Mutating a nanobody against a bacterial ABM domain-containing protein

The target is a bacterial ABM domain-containing protein with this sequence: MKTVVVRYQVKPEAASQNEELIRQVFVQLERERPAGLHYQVFRLQDGLGFLHVASSRGDGPQANPLTTLDAFRNFVANIKERCTEPPQTTLVQLIGKYDGLG

The starting nanobody, numbered sequentially rather than by an antibody scheme, is: QVQLQESGGGLVQAGGSLRLSCAASGRTFSDYIMGWFRQAPGKEREFVAAIDASGGSTYDADSVKGRFAISRDNAKNTVYLQMNSLKPEDTAVYYCAAADDAWSLLLDEEKVYWGQGTQVTVSS

The predicted pose of the binder on its target:
Amino acid sequence: MKTVVVRYQVKPEAASQNEELIRQVFVQLERERPAGLHYQVFRLQDGLGFLHVASSRGDGPQANPLTTLDAFRNFVANIKERCTEPPQTTLVQLIGKYDGLG
Amino acid sequence: QVQLQESGGGLVQAGGSLRLSCAASGRTFSDYIMGWFRQAPGKEREFVAAIDASGGSTYDADSVKGRFAISRDNAKNTVYLQMNSLKPEDTAVYYCAAADDAWSLLLDEEKVYWGQGTQVTVSS
Repeated sequence: MKTVVVRYQVKPEAASQNEELIRQVFVQLERERPAGLHYQVFRLQDGLGFLHVASSRGDGPQANPLTTLDAFRNFVANIKERCTEPPQTTLVQLIGKYDGLG
Repeated sequence: QVQLQESGGGLVQAGGSLRLSCAASGRTFSDYIMGWFRQAPGKEREFVAAIDASGGSTYDADSVKGRFAISRDNAKNTVYLQMNSLKPEDTAVYYCAAADDAWSLLLDEEKVYWGQGTQVTVSS
């Protein structure tokens, strides 16, 4: 299993567009329900920062299932123009998970 | 660390075909997602195609879908780009790329290992 954390900040005028592009990714995910993906996206309190946490199942380095989605392609298109600085990616290791919101 | 060397570029007539190769040396080739990018004169480098480490999944830019095919041979540490139905707008320097994951390949150039590039020129 591979987990990548993606961080970036968008220009104020691009924030609503960026969020809408991401919402379309989740619309497609809910429709197609690809296996082997855990994916969360957070918009930070300042309204401009975004944090993506994506995990995929695989034997070593693998393209995550998101790259097969047209909505993901639309989100990635022109992302540099929406950002104030280039996005940064970090490979991370899952060392614990607790799912007790009840 | 991986070192990448492209070959197979050249001059071709519109409608023709070329096959690019990228030989990898250094660390284990099978650990990387591989890709091709291209840069036309006066334009920014753009994504063309990517293939996962096993070769089981590919991802193509819309502008080349149906015309270009990426493949890899992990035994030979080589990735290929088969380019068919070439158009003058495909004229560019083509770069081989390697990254640990698709996010880095697409979004974070500092995490990408780049080749030196090979020129493809498509005449009308």

None of these binders has been made or tested, and all structures and binding effects are predictions.

1. What does the mutation A102->F do in the binder's CDR3 loop? It is predicted to be tolerated, ranking about level, and the starting design remains the running best. Alanine only grazes target N64 and T67, whereas phenylalanine rests against P61 and T67. The added contact alone brings no clear gain.

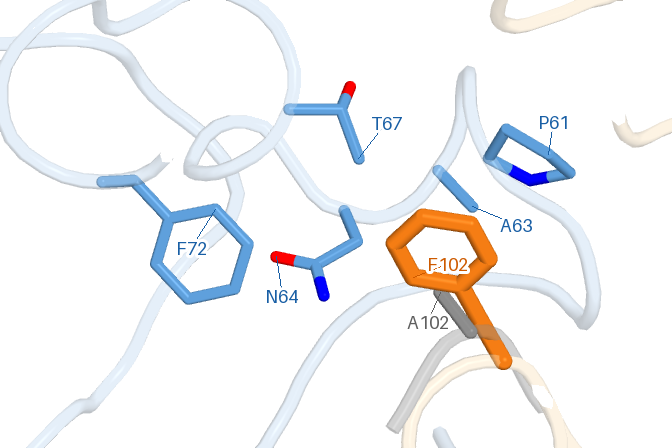
A102->F is shown with the old side chain gray, the new one orange, and target P61, A63, N64, T67 and F72 blue. In every panel, a dashed line is a polar contact in that particular model; the text follows the consensus of the predictions, so the two can differ.

2. What if it comes as part of Y32->L/A53->G/D101->E/A102->F? This design ranks better and becomes the running best. The longer E101 keeps the contact with target V4 and also reaches L91, while F102 lies against target T67 and F72. L32 now brushes target P61, and G53 trades packing on P61 for a light touch on Q62. Broader CDR3 packing may help, but no single mutation can be credited.

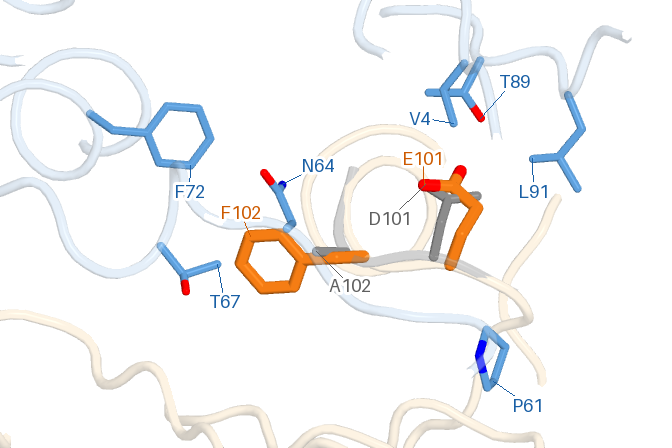
D101->E and A102->F are shown near target V4, T67, F72 and L91.

3. How does I33->A in CDR1 fare? Predicted affinity rises, and the mutation is carried forward. Isoleucine leans on target Q62, while alanine has no steady partner. Elsewhere, binder L106 gains contact with target F72. Less bulk beside the target's loop may let the nanobody settle more comfortably.

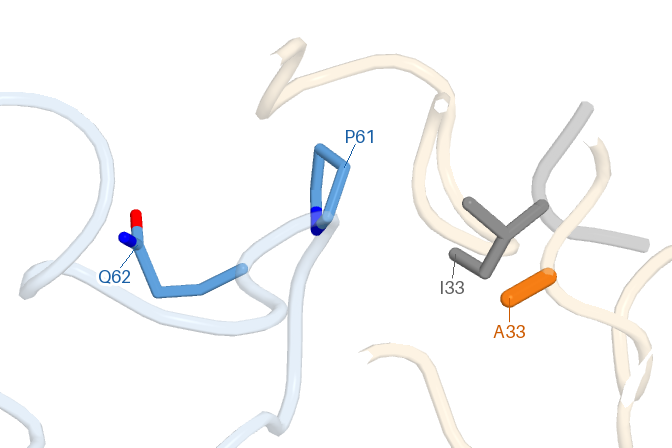
I33->A is shown beside target P61 and Q62.

4. What comes of D100->N/F102->Y/D108->V/K111->Y in CDR3? The result is a far poorer predicted binder and is set aside. It sits in a different pose, with N100 and Y102 only skimming the target. Hydrogen bonds from binder D100 to target K2, and from binder D108 and K111 to target T89, disappear, and V108 and Y111 find no lasting contact. Losing these strand anchors is a plausible cause, though this step cannot separate the mutations.

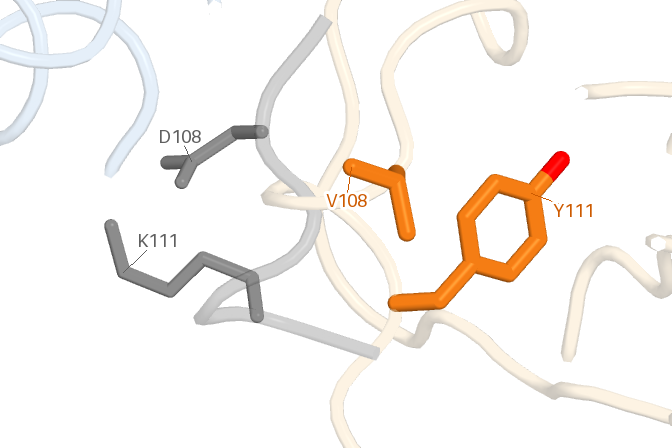
D108->V and K111->Y are shown with the old binder laid onto the new pose and no target residue close enough to draw.

5. Where does A33->V/D100->E/F102->A/L107->V rank? It ranks worse, so the running best stands. V33 still lacks a partner, V107 keeps target I79 and P87, and E100 keeps its bond to target K2 while adding L91. However, A102 only grazes target T67, binder L106 loses target F72, and binder W103 rearranges its contacts. Thinner packing against the target's helical surface may be the cost.

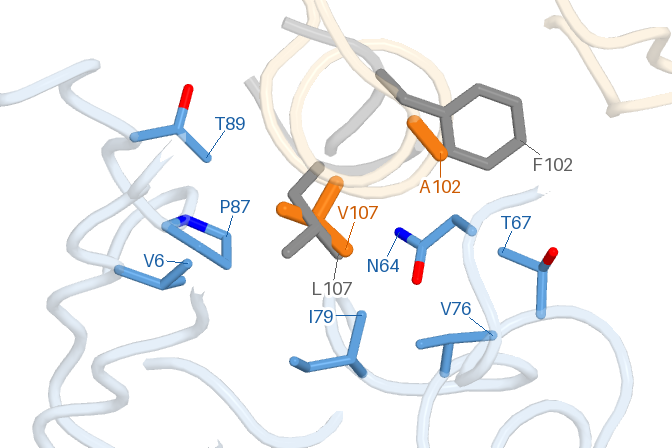
L107->V and F102->A are shown near target N64, T67, I79 and P87.

6. What is the effect of D31->Q/S54->G/S57->K/F102->Y? Predicted affinity falls sharply, and the set is dropped. G54 gains a backbone hydrogen bond with target Q62, K57 lies against target A63 and T68, and Y102 keeps target T67. Meanwhile, position 31 loses its backbone bond to target K2, and binder L106 loses target F72. This mix of gains and losses does not explain so large a fall.

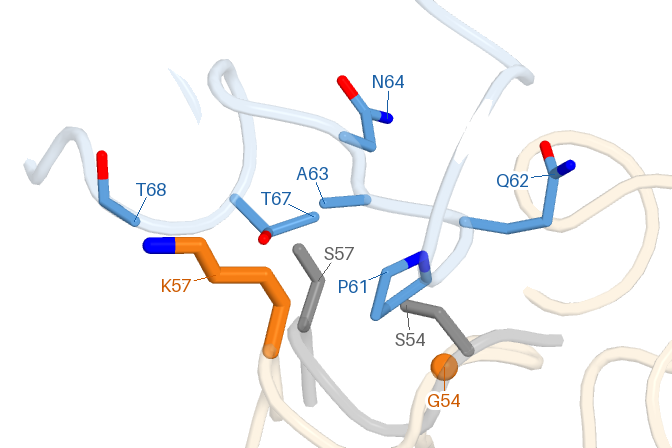
S57->K and S54->G are shown beside target Q62, A63 and T68.

7. How does D31->S/Y59->M/S104->A/L107->Y compare with the running best? It ranks far worse and is not kept. Y107 reaches more of the target's hydrophobic patch, adding V6, F75 and V76. M59 exchanges target T67 for F72, and binder D60 gains a salt bridge to target R73. Yet A104 lacks the hydroxyl that bonds to target T89, and S31 loses target K2. Lost hydrogen bonds or crowding by tyrosine may outweigh the new contacts.

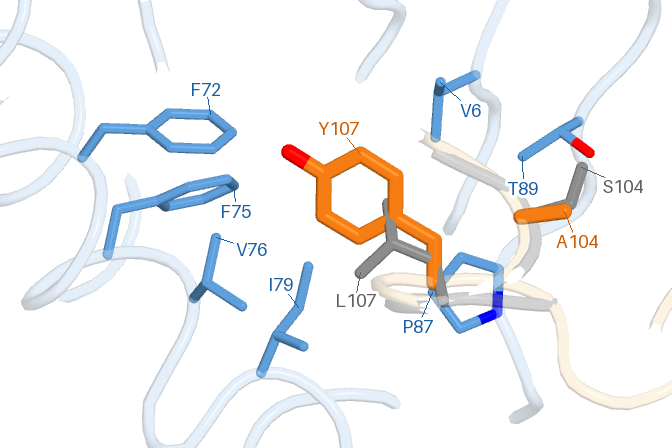
L107->Y and S104->A are shown among target V6, F75, V76, I79 and T89.

8. What about L106->R alone? It is predicted to be highly damaging, so leucine stays. Leucine contacts target F72, whereas arginine lies against V76, and binder D108 loses target P87. A charged group is probably a poor match for this nonpolar surface.

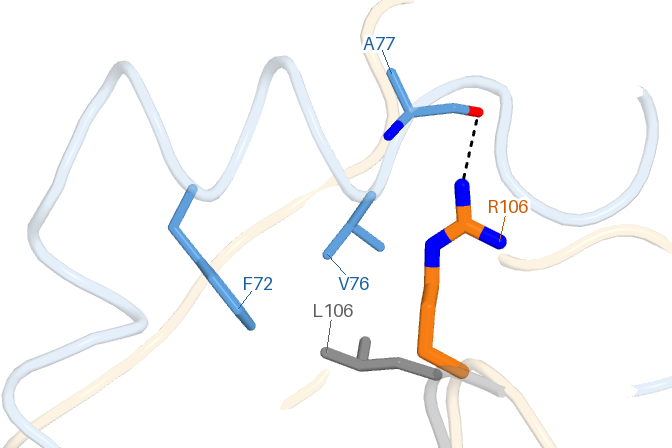
L106->R is shown beside target F72, V76 and A77.

9. What happens with W103->L in the middle of CDR3? This is a better predicted binder and the new running best. Tryptophan touches target V4, V6, Y39, A54, L66 and F72, of which leucine keeps only V4 and F72. The pose shifts: binder A33 meets target P61, binder D52 meets target Q62, and binder E101 forms a salt bridge with target K2. Binder L106 and L107 give up target F72 and P87, respectively. The smaller hydrophobic side chain may allow a better overall fit.

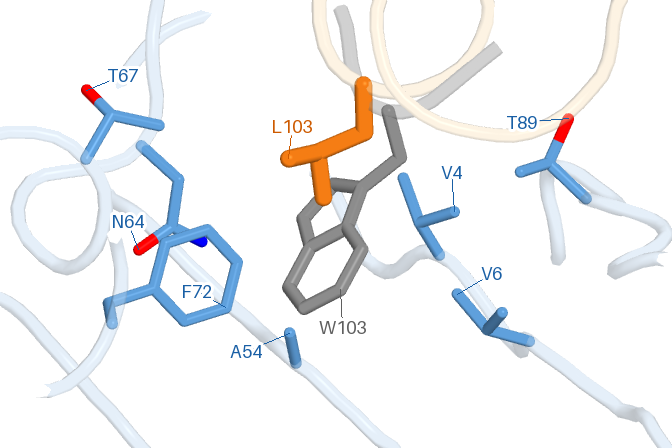
W103->L is shown among target V4, V6, A54 and F72.

10. How does the design respond to L32->R/D52->I/G53->M/L106->G? It ranks far worse and is discarded. No reliable pose emerges, so the new contacts are unknown. In the running best, D52 packs against target Q62 and A63 and hydrogen-bonds to the A63 backbone, while the other mutated positions touch only lightly. Isoleucine's side chain cannot make that bond, which may contribute.

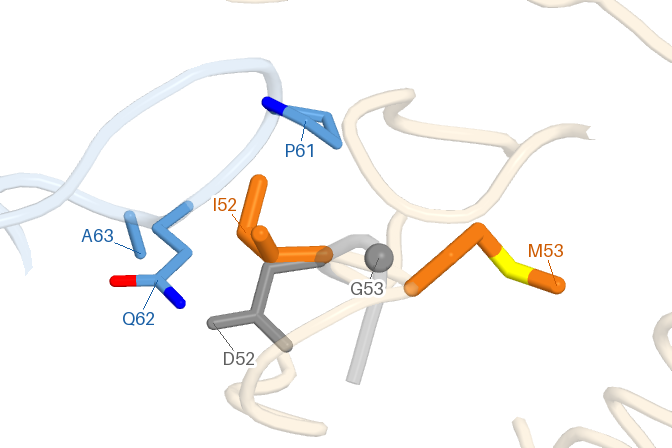
D52->I and G53->M are laid onto the earlier pose beside target P61, Q62 and A63.

11. What does D108->L do? Predicted affinity falls steeply, and aspartate is retained. D108 fits against target P87, Q88 and T89, hydrogen-bonding to both the backbone and side chain of T89. The leucine variant cannot be placed with confidence. Since leucine is roughly similar in shape but nonpolar, those bonds are probably what matters.

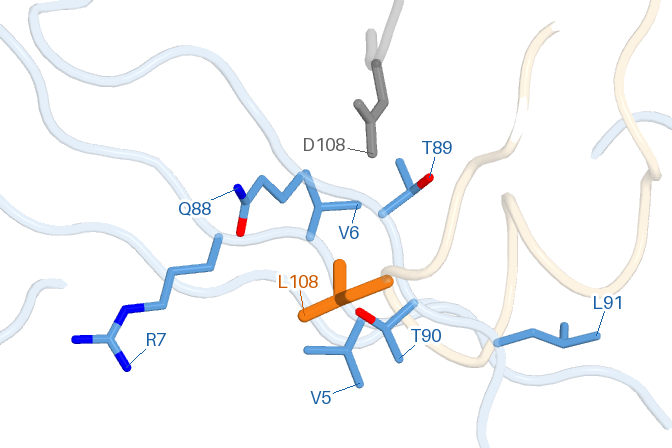
D108->L is laid onto the earlier pose near target Q88, T89 and T90.

12. And F102->L? It gives a much poorer predicted binder, leaving the running best unchanged. F102 rests on target A63 and T67, and with leucine the pose becomes uncertain. Alanine and phenylalanine rank alike in step 1, so any need for the ring seems to depend on the other mutations or the shifted pose.

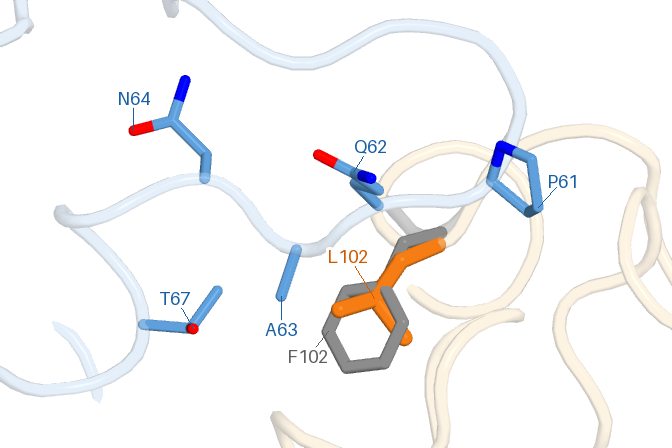
F102->L is laid onto the earlier pose near target P61, A63 and T67.

13. What follows from D31->S/A33->S/Y59->E/L107->E? The combination is predicted to be severely damaging and is left behind. It has no dependable pose. In the running best, D31 and A33 lie by target P61, Y59 covers target T67 and R73, and L107 nestles among target V6, V76 and I79. Burying glutamate in that hydrophobic patch is a likely penalty, though it is not tried alone.

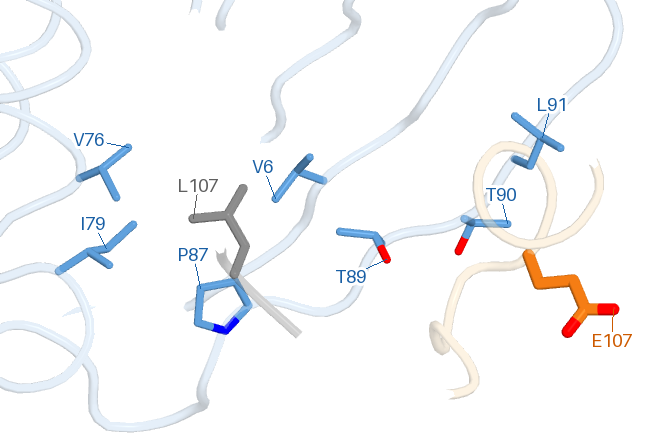
L107->E is laid onto the earlier pose among target V6, V76 and I79.

14. How does D100->G fare? The design ranks worse, and D100 stays. Both residues merely brush target G60 and P61, although binder D108 loses target P87 in the variant. The direct contacts explain little, and glycine may simply make CDR3 too flexible.

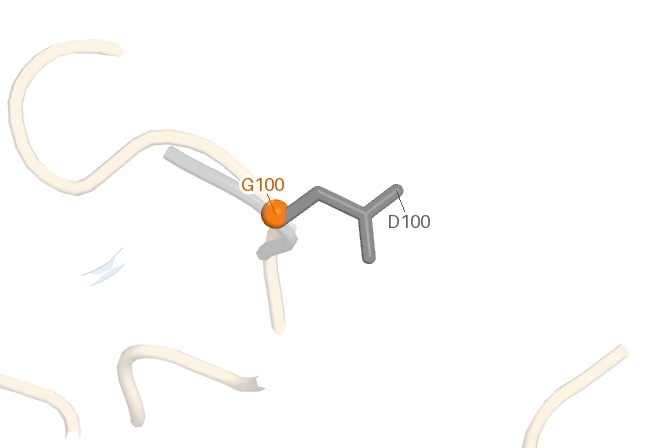
D100->G is shown with no target residue close enough to draw.

15. What is predicted for F102->K? It ranks far worse, so phenylalanine is kept. A flexible, charged chain replaces the ring lying on target A63 and T67, and no trustworthy pose results. Together with step 12, this suggests that the current pose favors a flat, nonpolar ring here.

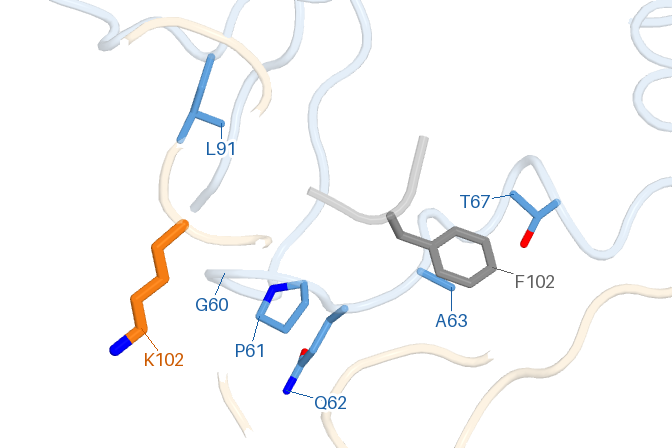
F102->K is laid onto the earlier pose near target P61, A63 and T67.

16. What does G53->V change in CDR2? Predicted affinity falls a long way, and glycine remains. Glycine grazes target P61, whereas valine grazes G58 and A63, and binder A33 loses its hold on target P61. A branched side chain may crowd this target loop or restrict the CDR2 backbone.

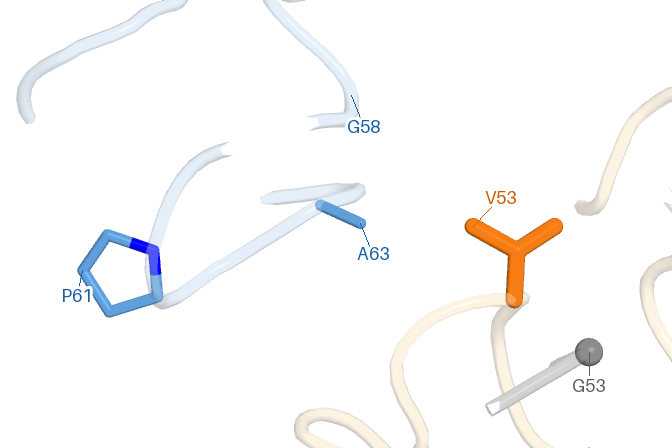
G53->V is shown beside target G58, P61 and A63.

The best design overall comes from step 9. It carries Y32->L/I33->A/A53->G/D101->E/A102->F/W103->L, ranks far better than the start and has a confidently predicted interface.

Its sequence is: QVQLQESGGGLVQAGGSLRLSCAASGRTFSDLAMGWFRQAPGKEREFVAAIDGSGGSTYDADSVKGRFAISRDNAKNTVYLQMNSLKPEDTAVYYCAAADEFLSLLLDEEKVYWGQGTQVTVSS

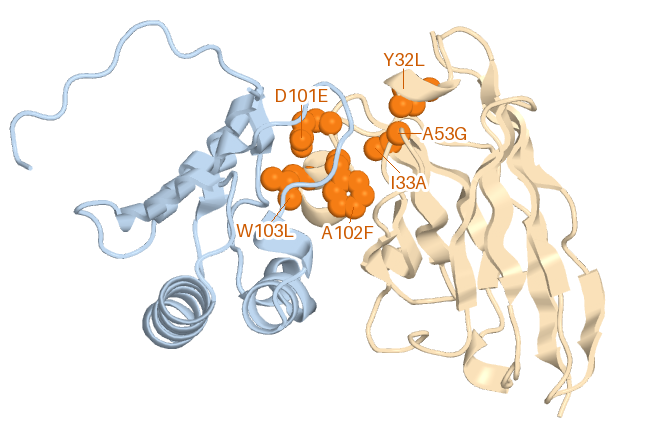
The whole final complex is shown with the target pale blue, the binder pale orange and side chains that differ from the start as orange spheres.

The predictions favor a binder whose CDR3 combines polar anchors with well-sized hydrophobic side chains. Binder S104, D108 and K111 hydrogen-bond to target T89, with the clearest evidence for aspartate at 108. Binder L103 and L107 cover target V4, V6, F72, V76 and I79, and leucine is preferred to tryptophan at 103. Phenylalanine at 102 suits target A63 and T67 in the final pose.

Around this core, the binder's acidic E101, D62 and E109 pair with target K2, R73 and K80, respectively, and binder Y59 covers target T67 and R73, though no step isolates their contributions. Beside the target loop from P61 to A63, the predictions favor small binder residues at 33 and 53, with D52 supplying a hydrogen bond. They argue against removing the bonds to target T89, putting charge at binder positions 102, 106 or probably 107, adding bulk at 53, or placing glycine at 100. Extra contacts alone do not make a better predicted binder.